Target, a DUF2508 domain-containing protein from a Clostridiales bacterium: MIVNGNDEVIKDEGRIIIEEIEKIKVELDVARQNFDMATDSALIDCYIYEIFALNSKYQYFLKKAKNFGLIAEGFEDISVIA

Starting design, an antibody Fv with its heavy and light variable domains: VH: QVQLQESGPGLVKPSETLSLTCTVSGGSISDGDYRWGWIRQPPGKGLEWIGSIAASGPTLYNPSLKSRVTISVDTSKNQFSLKMNSMTAADTAVYYCARLALVESYSSGSSRGRYFDYWGQGTLVTVSS VL: QSALTQPPSVSGAPGQRVAISCTGSSANIGARVAVHWYQQLPRTAPKLLIYGNSKRASGVPDRFSGSQSGTSASLVITGLQPEDEADYFCQSLDFNLQKQVFGTGTKVTVL

The predicted pose of the binder on its target:
């Protein structure tokens, strides 16, 4: 069963969340490369902080994705069967 | 050669602020190669990093303590300090200051990190009425 | 939950070999950050023993060695001496916890 309007907004929000997660993973990879390659000790410490910040942002969107994924998968399956 | 010595009160009342100072001798606290940190150890238990500071770059804090911890440096006295607000019995511990050095490696996939190469002798802080 | 887990105790007779594991995760040891080791003699401050996974600090005998593989590290003491009776801690950066983490500690007993 398809619910008009609200399902399209929910699916679009889920897509945006997944896109943010993938963007953050790319940024984490770049920050890690900078951490590995930097030669100045103060700059190395700054890259550690950047990785911390990106990881916090990643955890935030992972939590949003978990909450949203339950709506997209579990509710649709349950409502069809019930 | 580098020596660190903690100083401050050994007894703090609950809810009050701990203030500790670490005096550095045989080296300069302004040396850009090093960071200066605080670690604590409850009696009979393990080690917990509190935070670290340098002459330049960011001050780093243990996230679980950050809301009540301030680390600062006084270059004129070659000292750095710890303030920890809202002390409780769970904060009773030996407090150490230490210098952090950096492992450098240029090998692919090589490991980096800060380690504590010189430690103070530690000072016991008891939180009690 | 401890980010770096060590056995609570190990023991050996003088001259024997003991090994201390430090079990981490992909957020710390498995993230290619260095592991460091400290010796804490009774009622004293910790002392740097091994840094950068395997490098001995100045004055540390060559019977102490460190290694790292995957998400774990190991400290090995060969030719165990009575003065090696101490607590031993590993240490590494953890990107998820966003802090320096110490292992749970291992008491080495010389029989």
């Amino acid at each position: 069963m398809i619910v008009n309007g609200n399902d399209e907004v929910i699916k679009d929000e889920g897509r945006i969340i997944i896109e943010e997660i993938e963007k953050i993973k790319v940024e984490l990879d770049v920050a890690r490369q900078n951490f590995d390659m930097a030669t100045d000790s103060a700059l190395i410490d700054c890259y550690i902080y950047e990785i911390f910040a990106l990881n916090s942002k990643y955890q935030y969107f992972l939590k949003k994705a978990k909450n949203f994924g339950l709506i997209a998968e579990g509710f649709e399956d349950i409502s069809v069967i019930a | 050669q580098v020596q660190l010595q903690e100083s401050g009160p050994g007894l703090v009342k609950p809810s009050e602020t701990l203030s500790l100072t670490c005096t550095v001798s045989g080296g300069s606290i302004s040396d850009g190669d090093y960071r200066w940190g605080w670690i604590r150890q409850p009696p009979g238990k393990g080690l917990e990093w509190i935070g670290s500071i340098a002459a330049s770059g960011p001050t780093l804090y243990n996230p679980s303590l950050k809301s009540r911890v301030t680390i600062s440096v006084d270059t004129s006295k070659n000292q750095f300090s710890l303030k920890m607000n809202s002390m409780t019995a769970a904060d009773t511990a030996v407090y150490y200051c230490a210098r952090l050095a950096l492992v450098e490696s240029y090998s692919s996939g090589s490991s980096r990190g800060r380690y504590f190469d010189y430690w103070g002798q530690g000072t016991l802080v008891t939180v009690s009425s | 939950q401890s980010a770096l887990t060590q056995p609570p105790s190990v023991s050996g007779a003088p001259g024997q070999r003991v090994a201390i594991s430090c079990t981490g995760s992909s957020a710390n040891i498995g993230a290619r950050v260095a592991v460091h080791w400290y010796q804490q003699l009774p009622r004293t401050a910790p002392k740097l023993l091994i840094y950068g996974n395997s490098k001995r600090a100045s004055g540390v005998p060559d019977r102490f060695s460190g290694s790292q593989s995957g998400t774990s590290a190991s400290l090995v003491i060969t030719g165990l001496q009575p003065e090696d009776e101490a607590d031993y801690f590993c240490q590494s950066l953890d990107f998820n916890l966003q802090k320096q983490v110490f292992g749970t500690g291992t008491k080495v007993t010389v029989l």

Binder residues carry the prefix H: (heavy chain) or L: (light chain), and residues without a prefix belong to the target. Numbering runs straight along each chain, not by an antibody scheme.

The site is mostly helical. Its nonpolar surface includes Phe35, Ile44, Ile48, Ile51, Phe52 and Ile78, with Tyr49 alongside. Around it lie two acids, Asp36 and Asp45, a basic Arg32, and polar Ser41, Asn55 and Ser56. In the starting design, H:Arg35 and H:Arg114 both formed salt bridges with Asp45, H:Arg112 reached the backbone near Asp36, and L:Phe95 lay against Ile51 and Phe52.

No binding was measured here: a model predicted the structures, and its own score for each interface decided whether a change counted as helpful. Each design changed two residues of the current lead and replaced it only if it scored better.

## H:Ser56 to Asn, L:Phe95 to Val

H:Ser56, in the second heavy loop (CDR-H2), only grazed Ala42. L:Phe95, in the third light loop (CDR-L3), lay against Ile51 and Phe52, and its backbone hydrogen-bonded to Asn55.

Put simply, the two mutations together were predicted to make this binder stick to the target far less tightly, so the starting design remained the current lead. The model could not settle on a placement for the new design, which leaves no contacts to compare. Valine is smaller than phenylalanine and has no aromatic ring, so lost cover over Phe52 is a plausible cause.

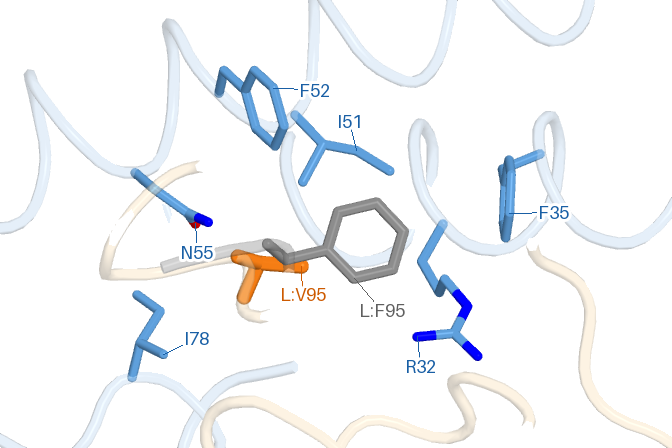
L:Phe95 to Val, with the old side chain in gray, the new one in orange and target residues including Phe35, Ile51, Phe52 and Asn55 in blue. Each close-up shows one of several predicted models, with close polar atoms joined by dashes; the description keeps to bonds found in a majority of the models.

## H:Thr59 to Gly, H:Arg112 to Leu

H:Thr59, in CDR-H2, used its backbone to hydrogen-bond to Tyr49. H:Arg112, in the long third heavy loop (CDR-H3), used its side chain to hydrogen-bond to the backbone of Phe35, Asp36 and Ala38, while also touching Ile44.

The Gly59 and Leu112 form of the binder was predicted to grip the target far less tightly, and the lead was unchanged. Again no reliable placement emerged. A leucine side chain cannot hydrogen-bond, so the loss of arginine's links to the target backbone may have contributed.

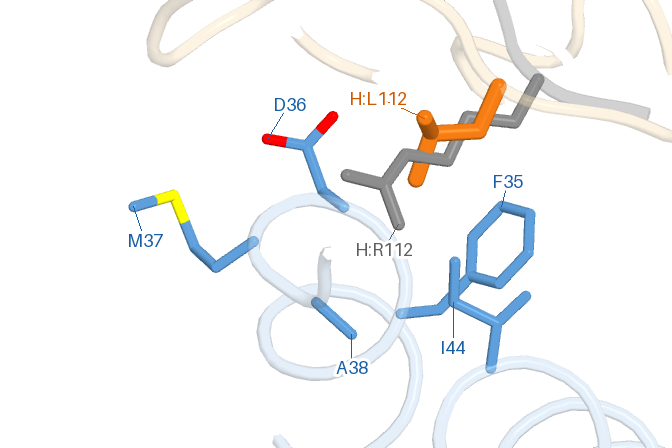
H:Arg112 to Leu, shown with Phe35, Asp36, Met37, Ala38 and Ile44 of the target.

## H:Ser56 to Lys, L:Phe95 to Ile

This design returned to two positions in the same lead. H:Ser56 still made only slight contact with Ala42, and L:Phe95 still covered Ile51 and Phe52.

Against the target, this pair of mutations made for a far worse binder, by the model's reckoning, and it was set aside. The predicted complex was too uncertain to read contacts from. Isoleucine is bulkier than valine but still lacks an aromatic ring, which may matter beside Phe52. Since H:56 changed both times, L:95 was never tested alone.

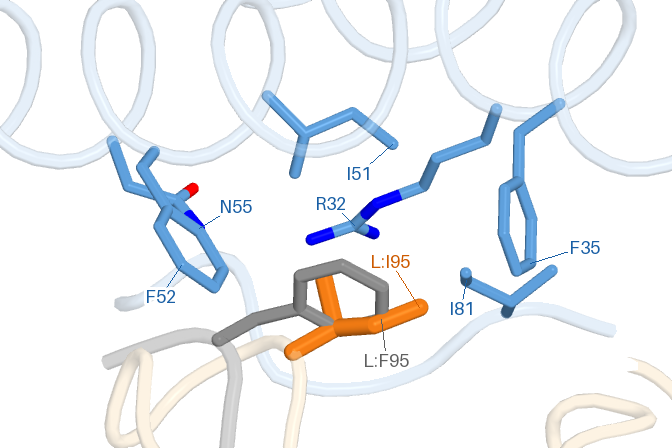
L:Phe95 to Ile, shown with target residues including Phe35, Ile51, Phe52 and Asn55.

## H:Arg35 to Ser, L:Asn96 to Ile

H:Arg35, in the first heavy loop (CDR-H1), formed a salt bridge with Asp45. L:Asn96, in CDR-L3, hydrogen-bonded to Asn55.

Carrying both mutations, the complex with the target was predicted to be more stable than the current lead, and this design became the new lead. H:Ser35 now made a backbone hydrogen bond to Ser41, as did H:Tyr34, and L:Ile96 rested on Ile78. A nonpolar side chain suits a nonpolar neighbor like Ile78, which may explain part of the gain. The salt bridge from H:35 was evidently dispensable in the model, though the pair does not show which mutation helped.

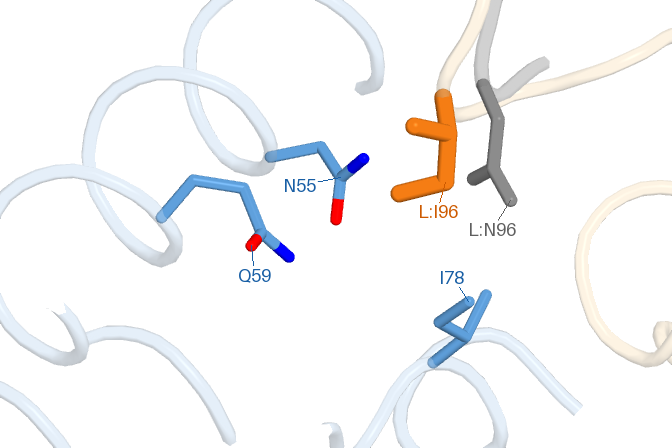
L:Asn96 to Ile, shown with Asn55, Gln59 and Ile78 of the target.

## H:Tyr61 to His, H:Arg112 to Thr

H:Tyr61, in CDR-H2, lightly touched Tyr49. H:Arg112 still held the backbone of Phe35, Asp36 and Ala38.

Given these two mutations, the model expected diminished binding, and the lead stayed in place. The binder settled differently on the target. H:His61 had no lasting contact, while H:Thr112 touched Phe35 and Ile44 without arginine's hydrogen bonds. Backbone links from H:Gly32, H:Tyr34 and H:Ser35 to Ser41 also disappeared. Threonine is short and uncharged, so it probably could not replace arginine's reach.

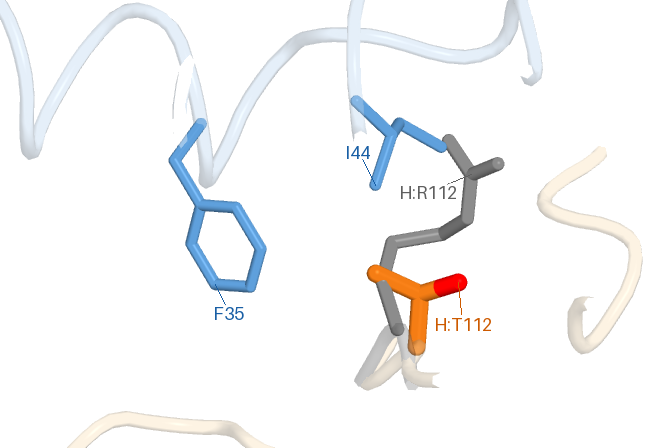
H:Arg112 to Thr, with the old binder laid onto the new pose, beside Phe35 and Ile44 of the target.

## H:Gly32 to Ser, L:Ala31 to Gly

H:Gly32, in CDR-H1, shared a backbone-to-backbone hydrogen bond with Ser41. L:Ala31, in the first light loop (CDR-L1), made a backbone hydrogen bond to Arg32 and touched Ile81.

The binder bearing both mutations was predicted to stick to the target worse than the current lead, which was kept. H:Ser32 still bonded to Ser41 through its backbone, but L:Gly31 lost its contacts. The backbone bonds from H:Tyr34 and H:Ser35 to Ser41 went too. Glycine has no side chain to rest on Ile81, a likely but small part of the loss.

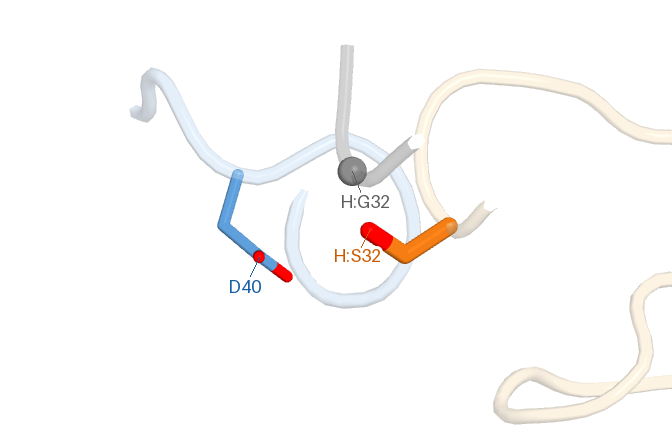
H:Gly32 to Ser, shown with Asp40 of the target.

## H:Pro58 to Ile, H:Leu102 to Ile

H:Pro58, in CDR-H2, sat against Asp45, Cys46 and Tyr49. H:Leu102, in CDR-H3, touched Ile44.

Put simply, this pair was predicted to make the binder stick to the target less tightly, and it was not carried forward. H:Ile58 kept Asp45 and Tyr49 but lost Cys46, while H:Ile102 still met Ile44. Three backbone hydrogen bonds from CDR-H1 to Ser41 also vanished. Isoleucine's different shape may fit the H:58 patch less well, but the pairing leaves that open.

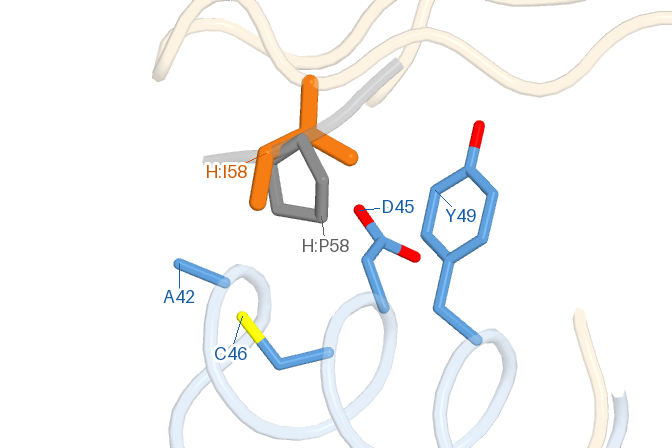
H:Pro58 to Ile, shown with Ala42, Asp45, Cys46 and Tyr49 of the target.

## H:Asp33 to Asn, H:Tyr34 to Arg

Both residues sit in CDR-H1. H:Asp33 skimmed Thr39 and Ser41, and H:Tyr34 hydrogen-bonded to Ser41 through its backbone.

The Asn33 and Arg34 form of the binder was predicted to grip the target about as tightly as before, so the lead did not change. H:Asn33 made the same slight contacts, and H:Arg34 kept the backbone bond. Because that bond does not use the side chain, a large change there could plausibly pass with little effect.

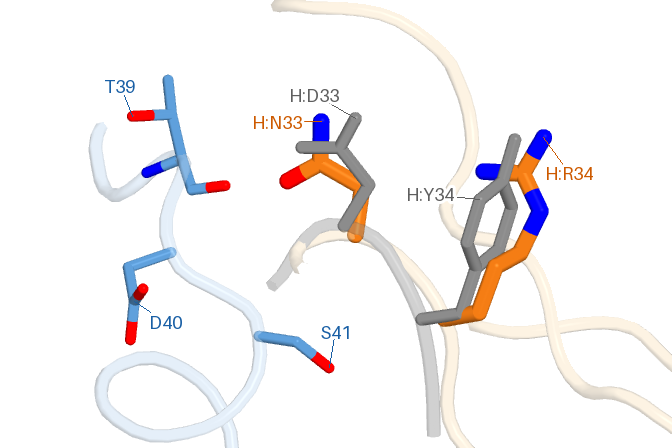
H:Asp33 to Asn and H:Tyr34 to Arg, shown with Thr39, Asp40 and Ser41 of the target.

## H:Pro58 to Phe, H:Arg112 to Leu

H:Pro58 was still against Asp45, Cys46 and Tyr49, and H:Arg112 still bonded to the backbone from Phe35 to Ala38.

Against the target, the two mutations made for a worse binder in the model's estimate, and the lead held. The binder moved: H:Phe58 met Ala42 and Cys46 instead, and H:Leu112 lay on Phe35, Ile48 and Phe52. These nonpolar contacts apparently did not repay the hydrogen bonds that leucine cannot make, although H:Phe58 may share the blame.

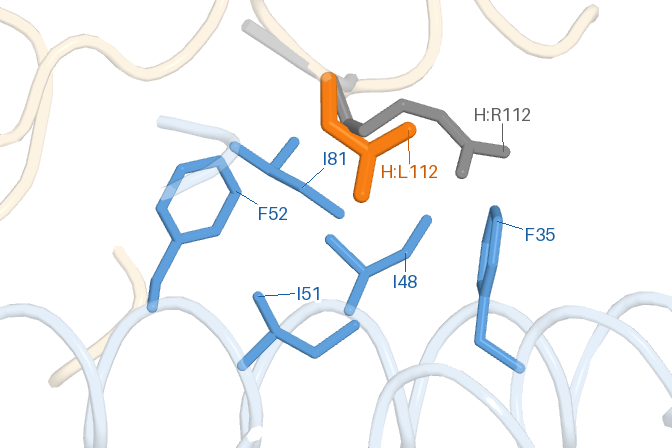
H:Arg112 to Leu, with the old binder laid onto the new pose, beside target residues including Phe35, Ile48 and Phe52.

## H:Thr59 to Val, L:Gly30 to Tyr

H:Thr59 bonded to Tyr49 through its backbone. L:Gly30, in CDR-L1, came just close enough to brush Ala82.

Carrying these mutations, the complex with the target was predicted to be far less stable than the current lead, which therefore remained. The model gave no dependable placement. Tyrosine is much larger than glycine and may have crowded the edge near Ala82, but the contacts cannot confirm this or clear H:Val59.

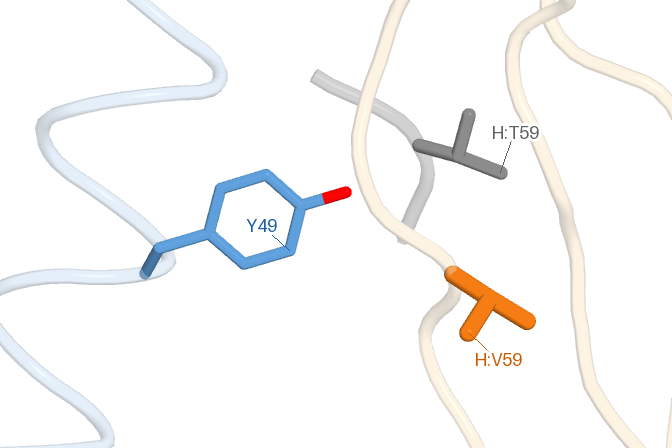
H:Thr59 to Val, shown with Tyr49 of the target.

## H:Pro58 to Leu, H:Gly113 to Ala

H:Pro58 covered its usual three residues, Asp45, Cys46 and Tyr49. H:Gly113, in CDR-H3, made slight contact with Phe35.

Given this pair, the model expected diminished binding, and the lead was retained. H:Leu58 kept only Asp45, while H:Ala113 touched Phe35 as lightly as glycine had. H:Leu60 gained contact with Phe52, but backbone links from H:Tyr34 and H:Ser35 to Ser41 were lost. Leucine's larger, more flexible side chain may sit less well than proline on this patch.

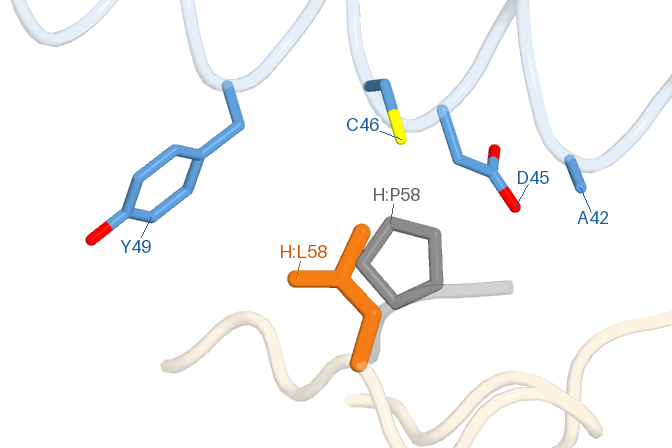
H:Pro58 to Leu, shown with Ala42, Asp45, Cys46 and Tyr49 of the target.

## L:Ala31 to Val, L:Leu93 to Phe

L:Ala31 hydrogen-bonded to Arg32 through its backbone and touched Ile81. L:Leu93, in CDR-L3, rested on Phe52.

The binder bearing both mutations was predicted to stick to the target far worse than the current lead, and it was dropped. No trustworthy placement was found. Both new side chains are larger, so crowding is a reasonable guess, but nothing shows which one mattered.

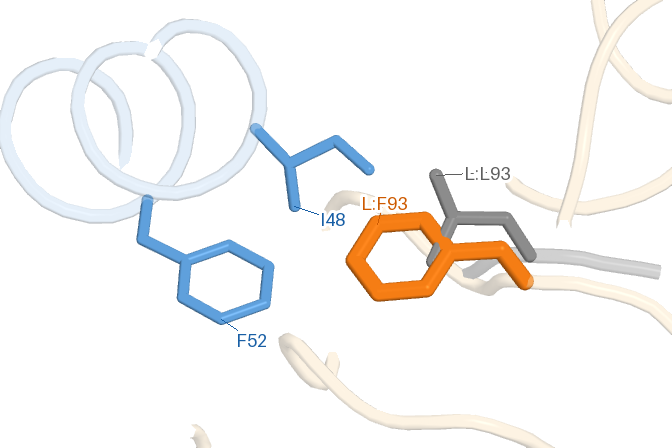
L:Leu93 to Phe, shown with Ile48 and Phe52 of the target.

## L:Arg32 to Gly, L:Val33 to Leu

Both residues are in CDR-L1. L:Arg32 made a backbone hydrogen bond to the target's Arg32, but its charged side chain also sat close to that like charge. L:Val33 had no lasting contact.

Put simply, the pair was predicted to make this binder stick to the target more tightly, and it became the new lead. L:Gly32 kept the backbone bond, and L:Leu33 now reached Phe35. That added nonpolar contact is a likely contributor, though the glycine arrived with it.

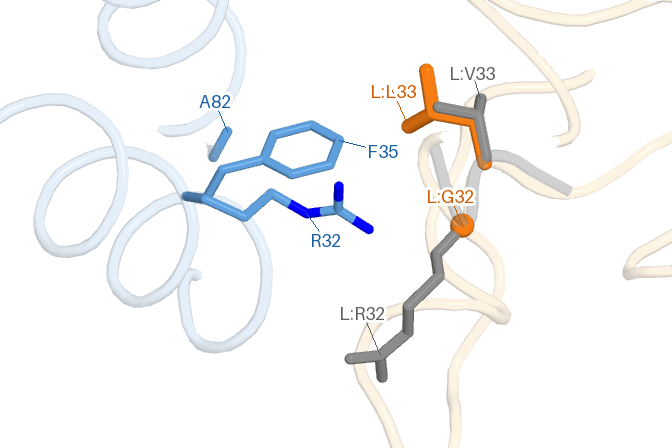
L:Arg32 to Gly and L:Val33 to Leu, shown with Arg32, Phe35 and Ala82 of the target.

## H:Tyr34 to Leu, H:Leu60 to Lys

H:Tyr34 used its backbone to bond to Ser41. H:Leu60, in CDR-H2, lay against Asp45, Ile48 and Tyr49.

The Leu34 and Lys60 form of the binder was predicted to grip the target far less tightly, leaving the lead as it was. The model was unsure where the binder would sit. Placing a charged lysine beside Ile48 is a plausible cost, even with Asp45 nearby.

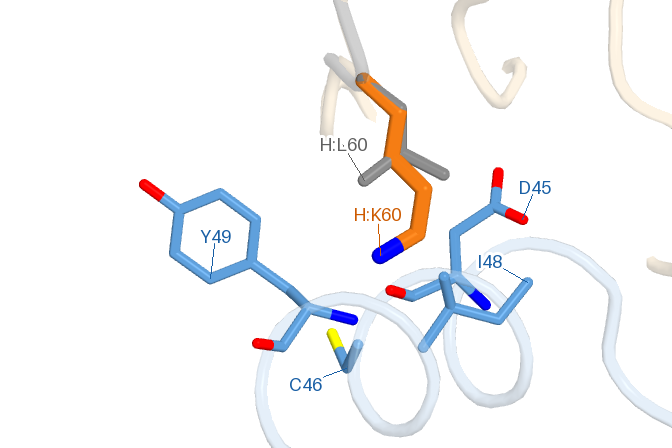
H:Leu60 to Lys, with the variant laid onto the earlier design's pose, beside Asp45, Cys46, Ile48 and Tyr49 of the target.

## H:Ser35 to Gln, L:Gly32 to Arg

H:Ser35 hydrogen-bonded to Ser41 and Asp45. L:Gly32 offered only its backbone bond to Arg32, and this mutation restored the original arginine.

Against the target, the pair made for a better binder by prediction, and it took over as the current lead. The binder shifted. H:Gln35 made only light contact with Asp45 and Tyr49, while L:Arg32 formed a salt bridge with Asp36, despite lying near the target's like-charged Arg32. H:Leu102 and the backbone of H:Val103 now met Ser41, replacing links from CDR-H1. The new pairing of opposite charges may have helped, but the mutations were not separated.

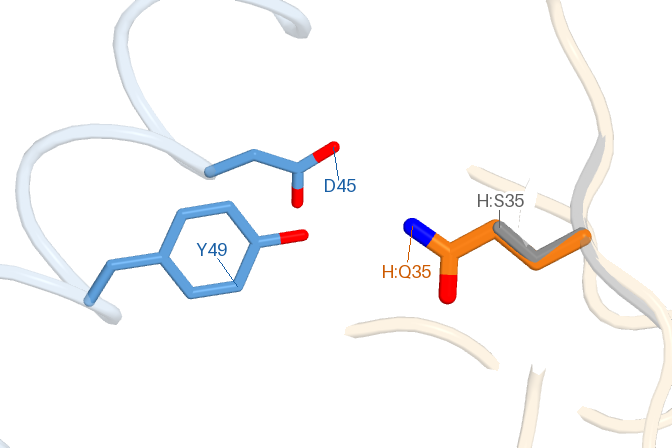
H:Ser35 to Gln, with the old binder laid onto the new pose, beside Asp45 and Tyr49 of the target.

## H:Arg112 to Lys, L:Arg32 to Tyr

H:Arg112 bonded to the backbone of Phe35, Asp36 and Ala38. L:Arg32 held its salt bridge with Asp36.

Carrying both mutations, the complex with the target was predicted to be less stable than the current lead, which stayed. H:Lys112 kept the bonds to Phe35 and Asp36 but not Ala38. L:Tyr32 touched Asp36 without a salt bridge, and CDR-H3 lost backbone links to Thr39 and Ser41. Tyrosine's lack of positive charge probably weakened the hold on Asp36.

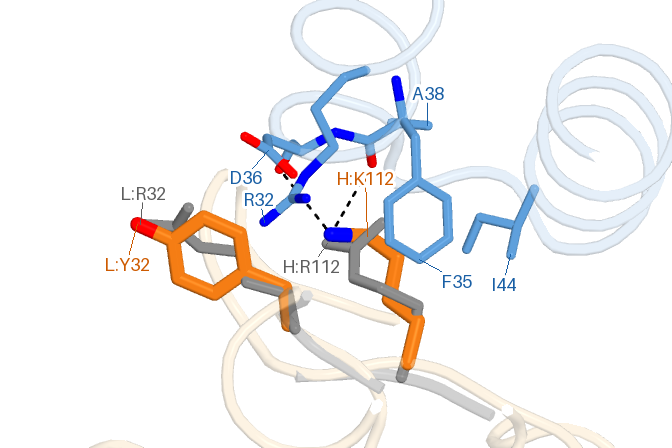
H:Arg112 to Lys and L:Arg32 to Tyr, shown with Arg32, Phe35, Asp36, Ala38 and Ile44 of the target.

## H:Leu102 to Ser, L:Gln98 to Lys

H:Leu102 touched Ser41. L:Gln98, in CDR-L3, used its side chain to bond to the backbone of Phe52 and to Ser56.

Given these mutations, the model expected greatly diminished binding, and the lead was kept. It offered no firm placement. Lysine brings a charge to a spot where neutral glutamine had fitted against Phe52, a possible cause that H:Ser102 prevents from being isolated.

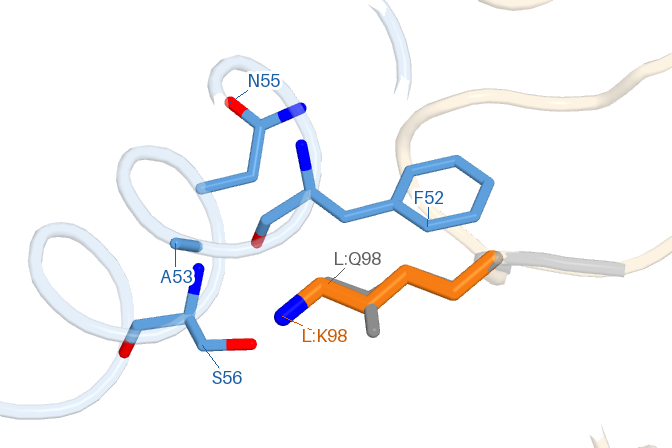
L:Gln98 to Lys, with the variant laid onto the earlier design's pose, beside Phe52, Ala53, Asn55 and Ser56 of the target.

## L:Arg32 to Gly, L:Gln100 to Glu

L:Arg32 was paired with Asp36. L:Gln100, in CDR-L3, had no lasting contact with the target.

The binder bearing both mutations was predicted to stick to the target far worse than the current lead, and it was rejected. The binder shifted again. L:Gly32 only skimmed Arg32, L:Glu100 remained out of contact, and CDR-H3 lost its links to Ser41. Losing the charge pair with Asp36 is a likely factor. The earlier glycine replaced an arginine that had no such pair in that lead.

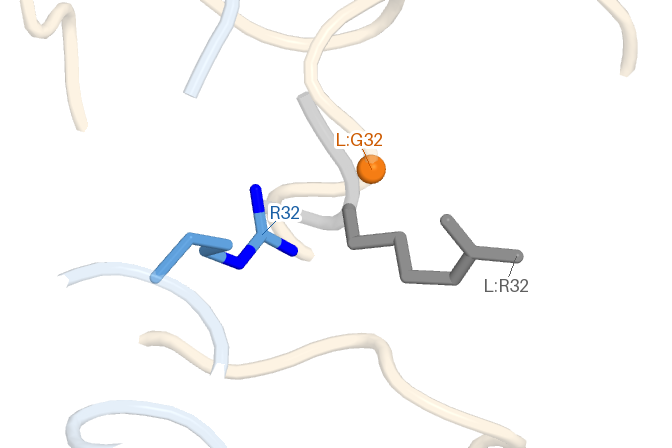
L:Arg32 to Gly, with the old binder laid onto the new pose, beside Arg32 of the target.

## The overall best

Final design, the one that introduced H:Gln35 and restored L:Arg32: VH: QVQLQESGPGLVKPSETLSLTCTVSGGSISDGDYQWGWIRQPPGKGLEWIGSIAASGPTLYNPSLKSRVTISVDTSKNQFSLKMNSMTAADTAVYYCARLALVESYSSGSSRGRYFDYWGQGTLVTVSS VL: QSALTQPPSVSGAPGQRVAISCTGSSANIGARLAVHWYQQLPRTAPKLLIYGNSKRASGVPDRFSGSQSGTSASLVITGLQPEDEADYFCQSLDFILQKQVFGTGTKVTVL

It differs from the start at H:Gln35, L:Leu33 and L:Ile96, and was predicted to bind far better. The model was moderately confident in its interface.

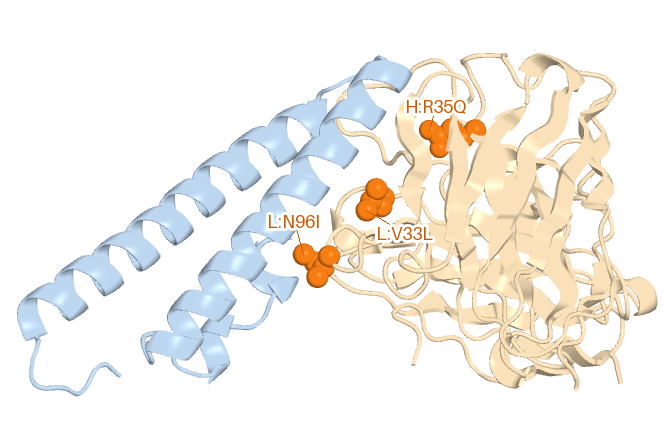
The whole final complex, with the target in pale blue, the binder in pale orange and the side chains that differ from the start as orange spheres.

## What this target wants from a binder

The predictions favor a long CDR-H3 lying along the stretch from Phe35 to Ile44. Arginine at H:112 looks central: leucine, threonine and lysine all fared worse, though always beside another mutation. H:Arg114 supplies the salt bridge to Asp45, so H:35 need not, and neutral glutamine serves there.

On the light chain, the nonpolar surface favors nonpolar side chains: phenylalanine at L:95, leucine at L:93 and L:33, and isoleucine at L:96. Glutamine suits L:98, where it bonds to Phe52's backbone and Ser56. L:32 depends on its setting, and arginine looks best when it can pair with Asp36.

In CDR-H2, the predictions favor keeping proline at H:58, threonine at H:59 and leucine at H:60. CDR-H1 seems more forgiving, since asparagine at H:33 with arginine at H:34 changed little.

The things to avoid are smaller or non-aromatic replacements at L:95, lysine at H:60 or L:98, and loss of the arginine at H:112. Because every design changed two residues, these remain leanings rather than proven single-residue rules.